Mutating a minibinder against a TfoX N-terminal domain

The surface covered by the binder ran across strands and loops of a TfoX N-terminal domain-containing protein from Bacteroidota. It offered exposed aromatic rings, a proline and a methionine, bordered by lysines and an arginine. Against it lay the two helices of a 65-residue minibinder.

Target sequence: MLFNMNHPLAPYIKTIECIESQLFWKPSLKVGKHHFACFFKEALVVKIGAEAIQHRSKEFIGSELFDPSGKGRPMKDWLQIPVEYEAHWEHLISDAYNRATADL

Starting binder sequence: QSIEEKIEFLEENLEAMLEYFESVLEEAKEDEEDTEEFIEEDADWFQFMFQQFRQFALELIEELQ

Predicted structure:
């Protein structure tokens, strides 16, 4: 493993087969070569695309586009979802996984 | 785990980092806000990230011995 044994997203991936990895040196999940989720500042970040982000941003107040540098440089396809919505993380990860596998 | 997996990791992460870097540069070119401080802060972040990749590559080379 390229990482420690305690990946922070491991509890939310019991129904999908993916690889625990890193992206921007933060814990991530990938399928094939596609990274589709990561853990950043205690929050879930998922690659779900601009259209899904419009819906999920309204559902999860306080969500923001992923800004890895913290310098106001958001990535358009990735949504950062606050930890208070942890109950939704498993299905959000599953949605991102399904999107990533569609590109295989 | 394997050397090949670590090389793939490096390839994937460098590609993602360069794509993000290009995106940041394109945004800065189109933005009316253009300050040296703004550019320096972005450069410092990218330099730190690339230093981590350099360290990863050095450790991988050590494993080949």
């Amino acid at each position: 493993m390229l990482f420690n044994m305690n990946h922070p997203l491991a509890p939310y991936i019991k129904t999908i087969e993916c690889i625990e990895s890193q992206l921007f040196w933060k814990p991530s999940l990938k399928v094939g070569k596609h990274h589709f989720a990561c853990f950043f500042k205690e929050a879930l970040v998922v690659k779900i695309g601009a259209e899904a982000i419009q819906h999920r941003s309204k559902e999860f107040i306080g969500s923001e586009l992923f800004d890895p540098s913290g310098k106001g440089r958001p990535m358009k396809d990735w949504l950062q979802i606050p930890v208070e919505y942890e109950a939704h993380w498993e299905h959000l990860i599953s949605d991102a996984y399904n999107r990533a596998t569609a590109d295989l | 785990q394997s050397i090949e997996e670590k090389i793939e990791f490096l390839e994937e992460n460098l590609e993602a980092m360069l794509e993000y870097f290009e995106s940041v540069l394109e945004e800065a070119k189109e933005d009316e806000e253009d300050t040296e401080e703004f550019i320096e802060e972005d450069a410092d972040w990218f330099q730190f990230m690339f230093q981590q990749f350099r360290q990863f590559a050095l450790e991988l080379i050590e494993e080949l011995q």

Every structure and every verdict on binding here came from computation, with a predicted score for the interface standing in for measurement. Each mutant was made from and compared with the working design, meaning the best so far, which at first was the starting binder. Mutations always refer to the binder.

Mutant 1. E5V+E12W was far inferior by the score. In helix 1, E5 had only grazed target L2, but E12 had formed a salt bridge with target K30, hydrogen-bonded to H35 and rested against K33. The mutant had no reliable pose. A bulky, uncharged indole probably suited this basic patch poorly, although E5V may have contributed.

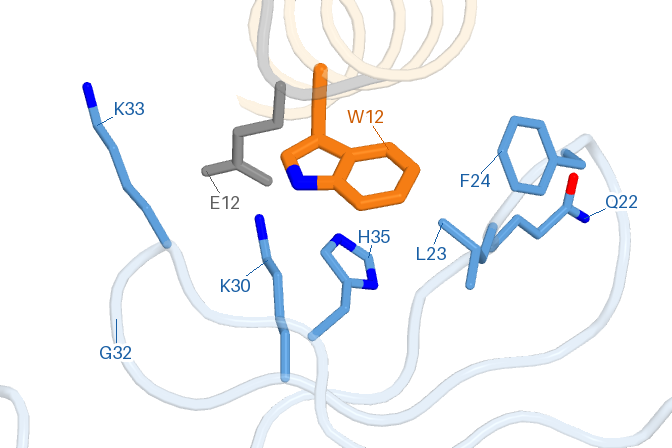
E12W beside target K30, K33 and H35, with the old side chain in gray, the new one in orange and target residues in blue. Here and below, any dashes link polar atoms that lie close in one sampled model; some don't hold up in repeat predictions, and the text doesn't count them.

Mutant 2. K6Q+E11M was predicted to be strongly deleterious. Both positions lay in helix 1 and had made little contact. Q6 now touched target L2, while M11 gave up a faint contact with target K33. Nearby, binder E12 lost its hydrogen bond to target H35 and its packing on K33, though other contacts appeared. These small shifts did not readily explain so large a drop.

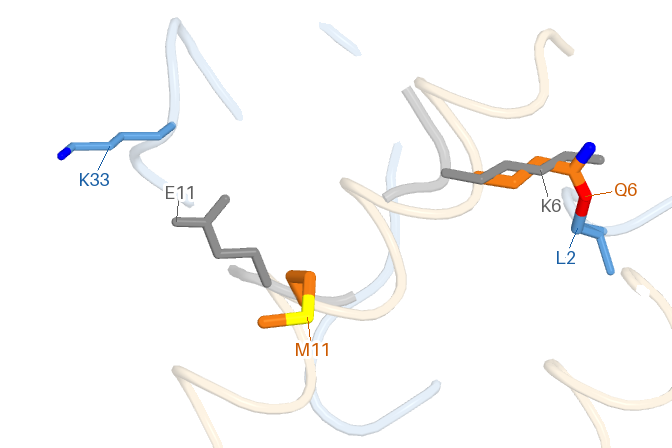
K6Q+E11M with target L2 and K33.

Mutant 3. K6R+M49F scored far below the working design. K6 had no lasting target contact, whereas M49, in helix 2, had lain against target F24 and W25. No dependable pose emerged. A rigid phenyl ring may have crowded a space that flexible methionine could fit, but its effect was not separated from that of K6R.

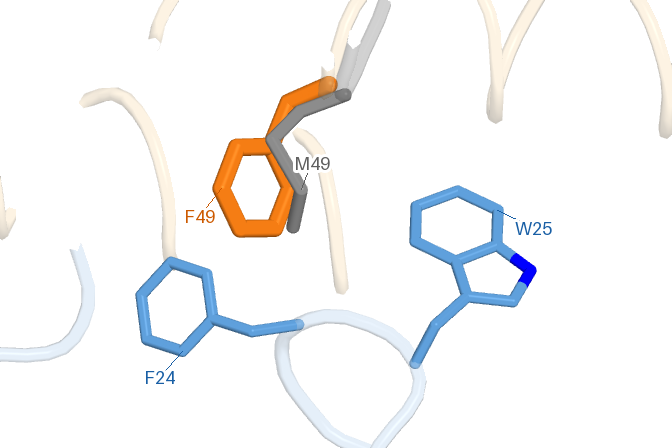
M49F with target F24 and W25.

Mutant 4. F38W+F56L was also predicted to be highly deleterious. In helix 2, F38 had packed against target R73 and F56 against target W25. The mutant could not be placed with confidence. Enlarging one ring and removing the other may each have spoiled a close fit.

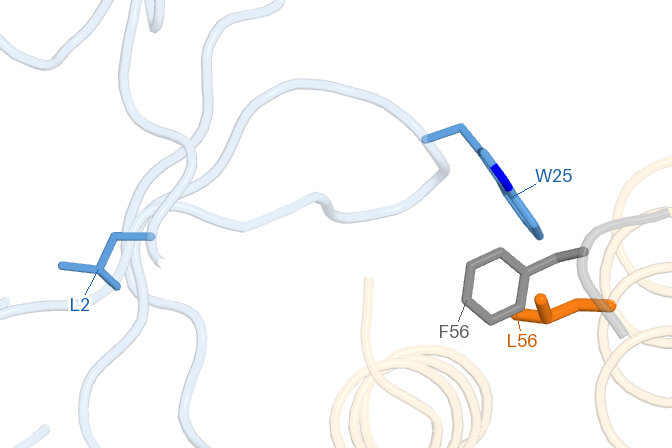
F56L with target L2 and W25.

Mutant 5. V24S+M49Q was superior by the score and became the working design. In helix 1, S24 kept the contact that valine had made with target R73. Q49 exchanged methionine's packing on target F24 and W25 for a hydrogen bond to W25. Binder E11 also gained a salt bridge with target K33, and binder Y20 a hydrogen bond to the backbone of target S69. Polar side chains may have suited the edges of these contacts, but neither mutation could be credited alone.

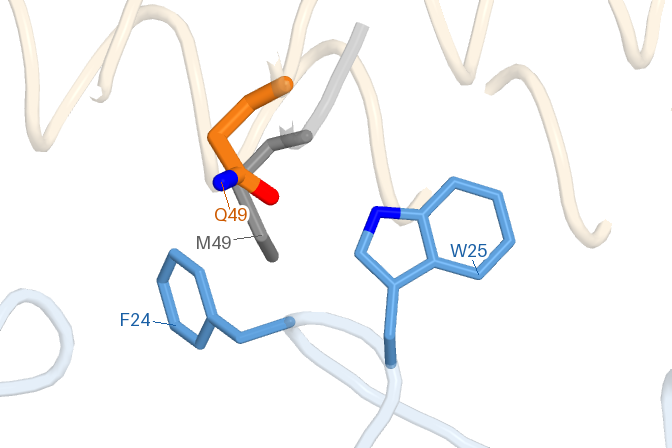
M49Q with target F24 and W25.

Mutant 6. E12D+Q52E was predicted to be deleterious. D12 formed salt bridges with target K30 and K33 but lost glutamate's packing and hydrogen bond with H35. In helix 2, E52 lay against target W25 as glutamine had, and binder N13 lost contact with target L23. Aspartate, one carbon shorter, perhaps supplied the charge without the reach; placing a charge beside the W25 ring may also have been costly.

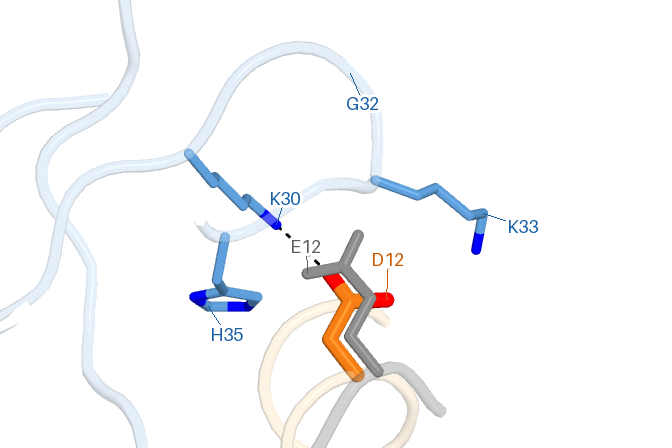
E12D with target K30, K33 and H35.

Mutant 7. Y20E+E27R proved far inferior by the score. From helix 1, Y20 had packed against target F24, P68, S69, R73 and M75, while hydrogen-bonding to D67, S69 and the loop backbone. E27 had formed a salt bridge with target R73. The mutant's pose was uncertain. Glutamate presumably could not replace the ring's packing, and the new arginine may have repelled the basic loop.

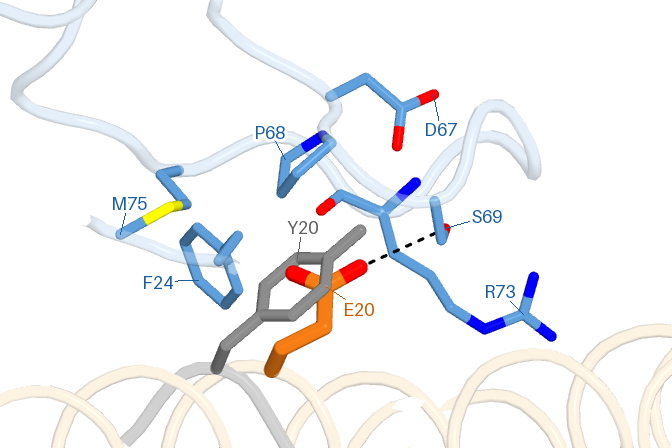
Y20E with target F24, D67, P68, S69, R73 and M75.

Mutant 8. Y20W+W45F was inferior by the score. W20 preserved the packing and the hydrogen bond to the backbone of target R73, but lost those to D67 and S69. In helix 2, F45 kept tryptophan's contacts with target P68 and S69 and added F24. Binder E27 switched from target R73 to K76, and binder E11 and D34 lost salt bridges. A ring at position 20 seemed able to hold the pose, with tyrosine's hydroxyl probably adding to the fit.

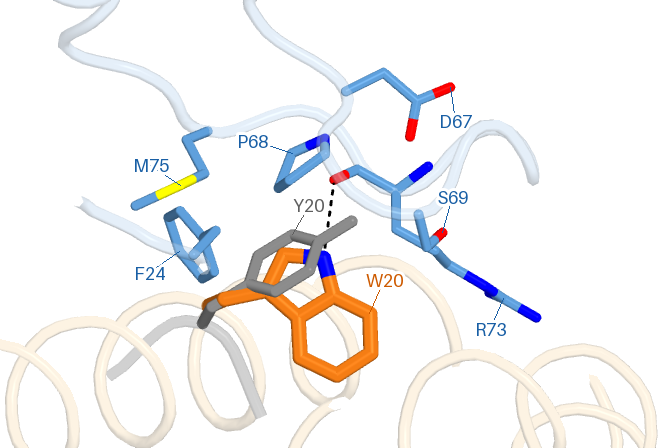
Y20W with target F24, D67, P68, S69, R73 and M75.

Mutant 9. For Y20E+Q49L, the prediction was strongly deleterious. It removed both the tyrosine ring and the Q49 amide that had hydrogen-bonded to target W25, and no convincing pose resulted. Y20E had now fared badly with different partners, making it the likelier cause.

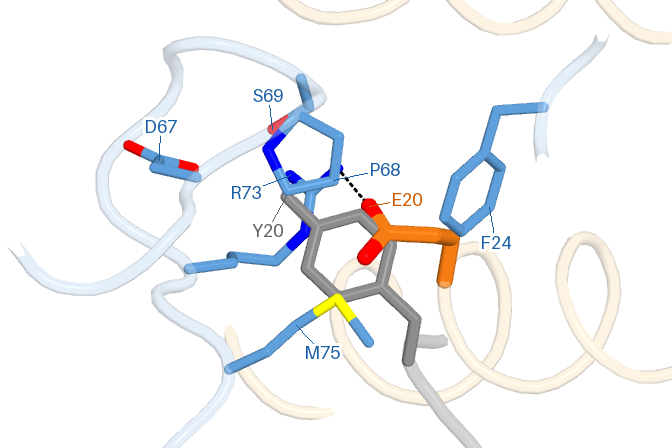
Y20E among target F24, P68, R73 and M75.

Mutant 10. Q1V+E27V was predicted to be neutral and was not kept. At the binder's N-terminus, V1 touched target L2 as glutamine had. V27 lost the salt bridge with target R73 and made no regular contact. Binder A16 gained packing on target F24, while binder Q49 lost its hydrogen bond. The E27 salt bridge therefore looked dispensable, unless the other changes offset its loss.

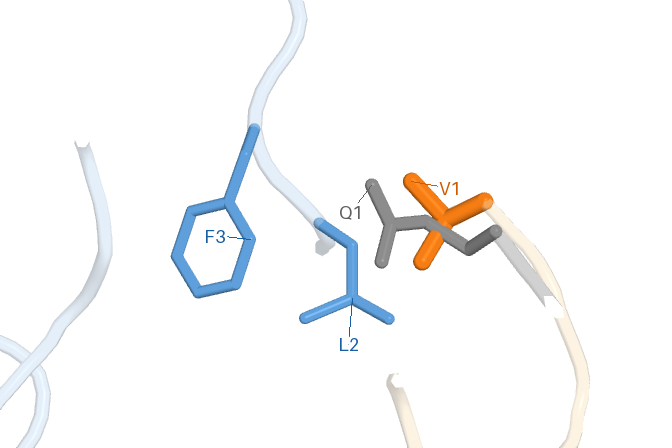
Q1V with target L2 and F3.

Mutant 11. Q1M+Q47I was predicted to be beneficial and became the working design. Binder M1 packed against target F3, where glutamine had touched L2. Position 47, in helix 2, had no persistent contact before or after. Binder A16 and F38 gained packing on target F24 and R73 respectively, binder E27 moved from target R73 to K76, and the Q49 hydrogen bond disappeared. Methionine's flexible, nonpolar chain plausibly suited the F3 ring, though Q47I could have helped indirectly.

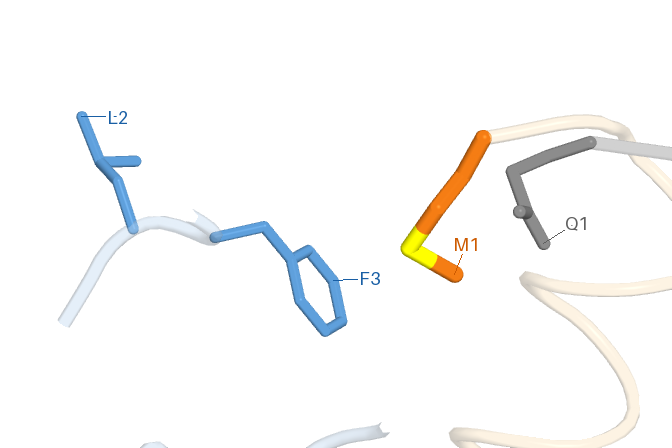
Q1M with target L2 and F3.

Mutant 12. By the score, D42H+W45F was inferior. In helix 2, H42 still touched target K71 but lost aspartate's packing and salt bridge with R73. F45 retained target P68 and S69, gaining F24 but losing K71. Elsewhere, binder E27 regained target R73, while binder E8 lost a salt bridge with target K30 and binder N13 and A16 lost packing. Either mutation might have loosened the hold on the loop.

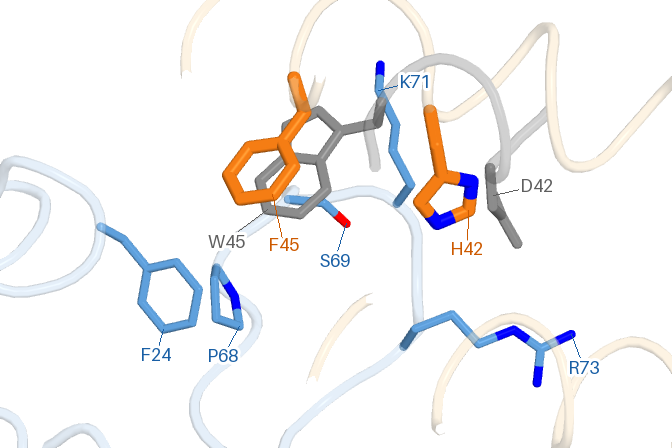
D42H+W45F with target F24, P68, S69, K71 and R73.

Mutant 13. E33I+W45F was predicted to be severely deleterious. Binder E33, in helix 2, had made no stable contact, and isoleucine only brushed target R73. F45 again lost target K71, as did binder D42, and binder D34 lost its hydrogen bond and salt bridge with target R73. The Q49 hydrogen bond returned without rescuing the score. W45F had now accompanied each of three declines, suggesting that the larger indole covered this loop better, although it was never tested alone.

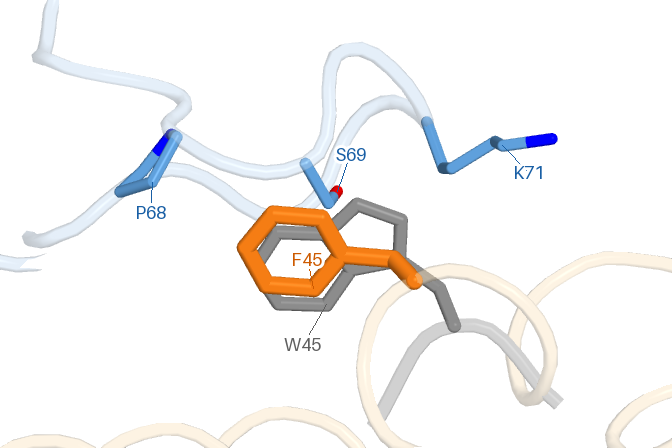
W45F with target P68, S69 and K71.

Mutant 14. Y20S+F38W came out far inferior by the score. Y20 had bridged target F24 and the loop from D67 to M75, while F38 had rested on target R73. The mutant lacked a trustworthy pose. Serine kept a hydroxyl but was presumably too short to fill the site or reach tyrosine's partners. F38W, also present in mutant 4, may have added crowding.

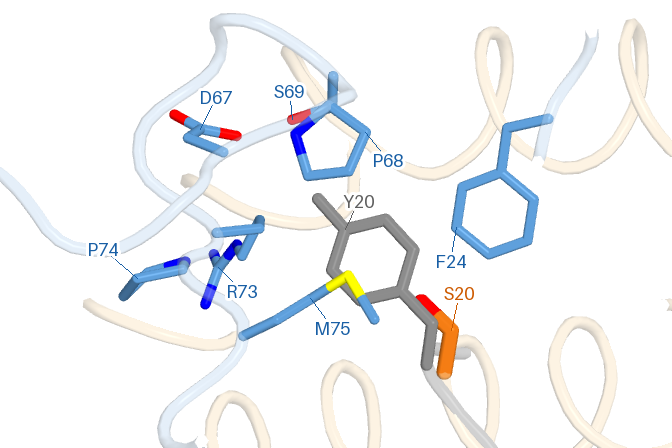
Y20S, laid onto the working design's pose, with target F24, D67, P68, S69, R73 and M75.

Mutant 15. A16W+Y20Q was predicted to be very deleterious. A16, a helical turn from Y20, had shared its contact with target F24. The modelling again found no reliable pose. Tryptophan may have been too large for alanine's space, and glutamine offered hydrogen bonds without a flat packing face.

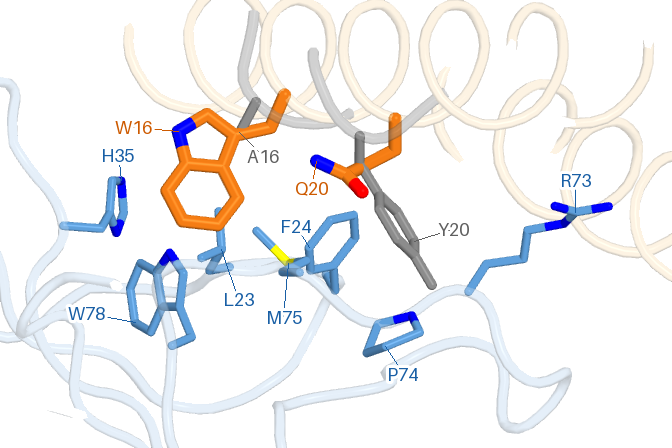
A16W+Y20Q with target L23, F24, H35, R73 and M75.

Mutant 16. The score rated Y20L+S24R far inferior. Both original side chains had touched target R73, and the mutant could not be confidently positioned. Leucine was nonpolar but lacked tyrosine's ring and hydroxyl, while the new arginine probably brought bulk and like charge too close to R73.

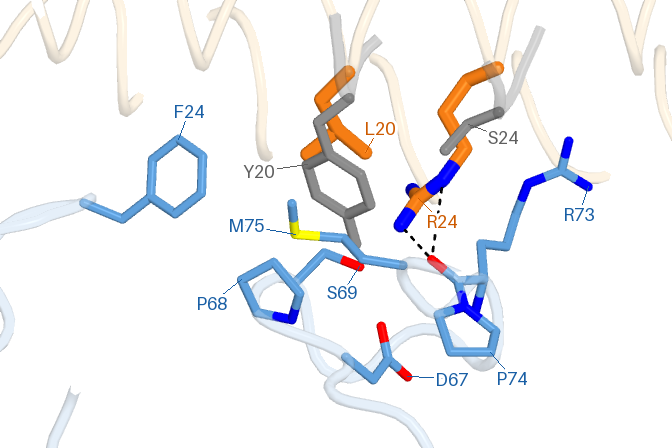
Y20L+S24R with target F24, D67, P68, S69, R73 and M75.

Mutant 17. E27D+D42P left the score essentially unchanged and was not kept. D27 maintained the salt bridge with target K76. P42 still packed against target K71 and R73 but lost the salt bridge with R73. Binder E41 gained a salt bridge with target K71, and the backbone of binder S24 hydrogen-bonded to target R73. These gains may have compensated, even though proline usually strains a helix. Losing the D42 salt bridge was thus unlikely to be the whole explanation for mutant 12.

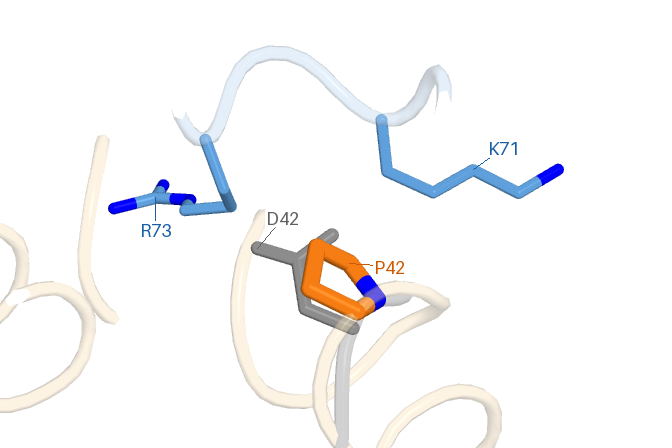
D42P with target K71 and R73.

The best design overall was mutant 11, carrying Q1M+V24S+Q47I+M49Q. It was far superior to the starting binder by the score, and its interface was predicted with confidence.

Final binder sequence: MSIEEKIEFLEENLEAMLEYFESSLEEAKEDEEDTEEFIEEDADWFIFQFQQFRQFALELIEELQ

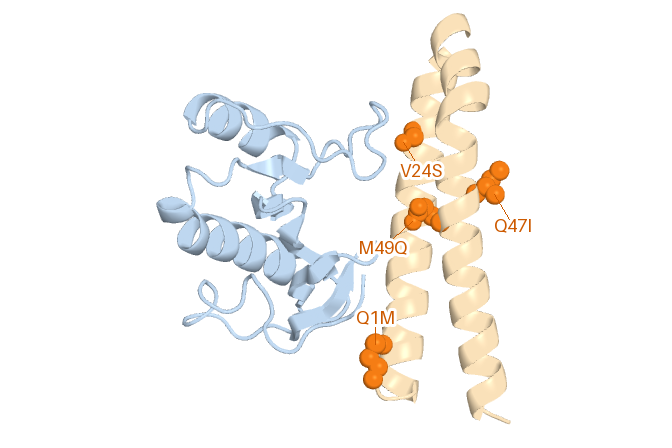
The final complex, with the target in pale blue, the binder in pale orange and side chains that differ from the start as orange spheres.

Since mutations always came in pairs, preferences at single positions remained inferences. Most clearly, the predictions favored tyrosine at binder position 20, packed among target F24, P68, R73 and M75 and hydrogen-bonded to D67 and S69. They also favored keeping binder W45 over target P68, S69 and K71, binder F38 against target R73, and binder E12, both acidic and long enough to reach target K30 and H35.

Binder F9, Q52, F53 and F56 covered target W25, binder A16 and M17 met target F24, and binder N13 hydrogen-bonded to the target backbone, though F9, N13, M17 and F53 were never varied. The favored additions were small, polar S24 together with Q49, and nonpolar M1 together with I47. Acidic binder residues complemented the target's basic border, but the salt bridges from positions 27 and 42 appeared replaceable.

The predictions argued against replacing binder Y20, especially with a non-aromatic residue, shrinking W45 or F56, and shortening or neutralizing E12. They also disfavored mutants that added bulk at binder positions 16, 38 or 49, or placed arginine at positions 24 or 27, facing the target's own R73.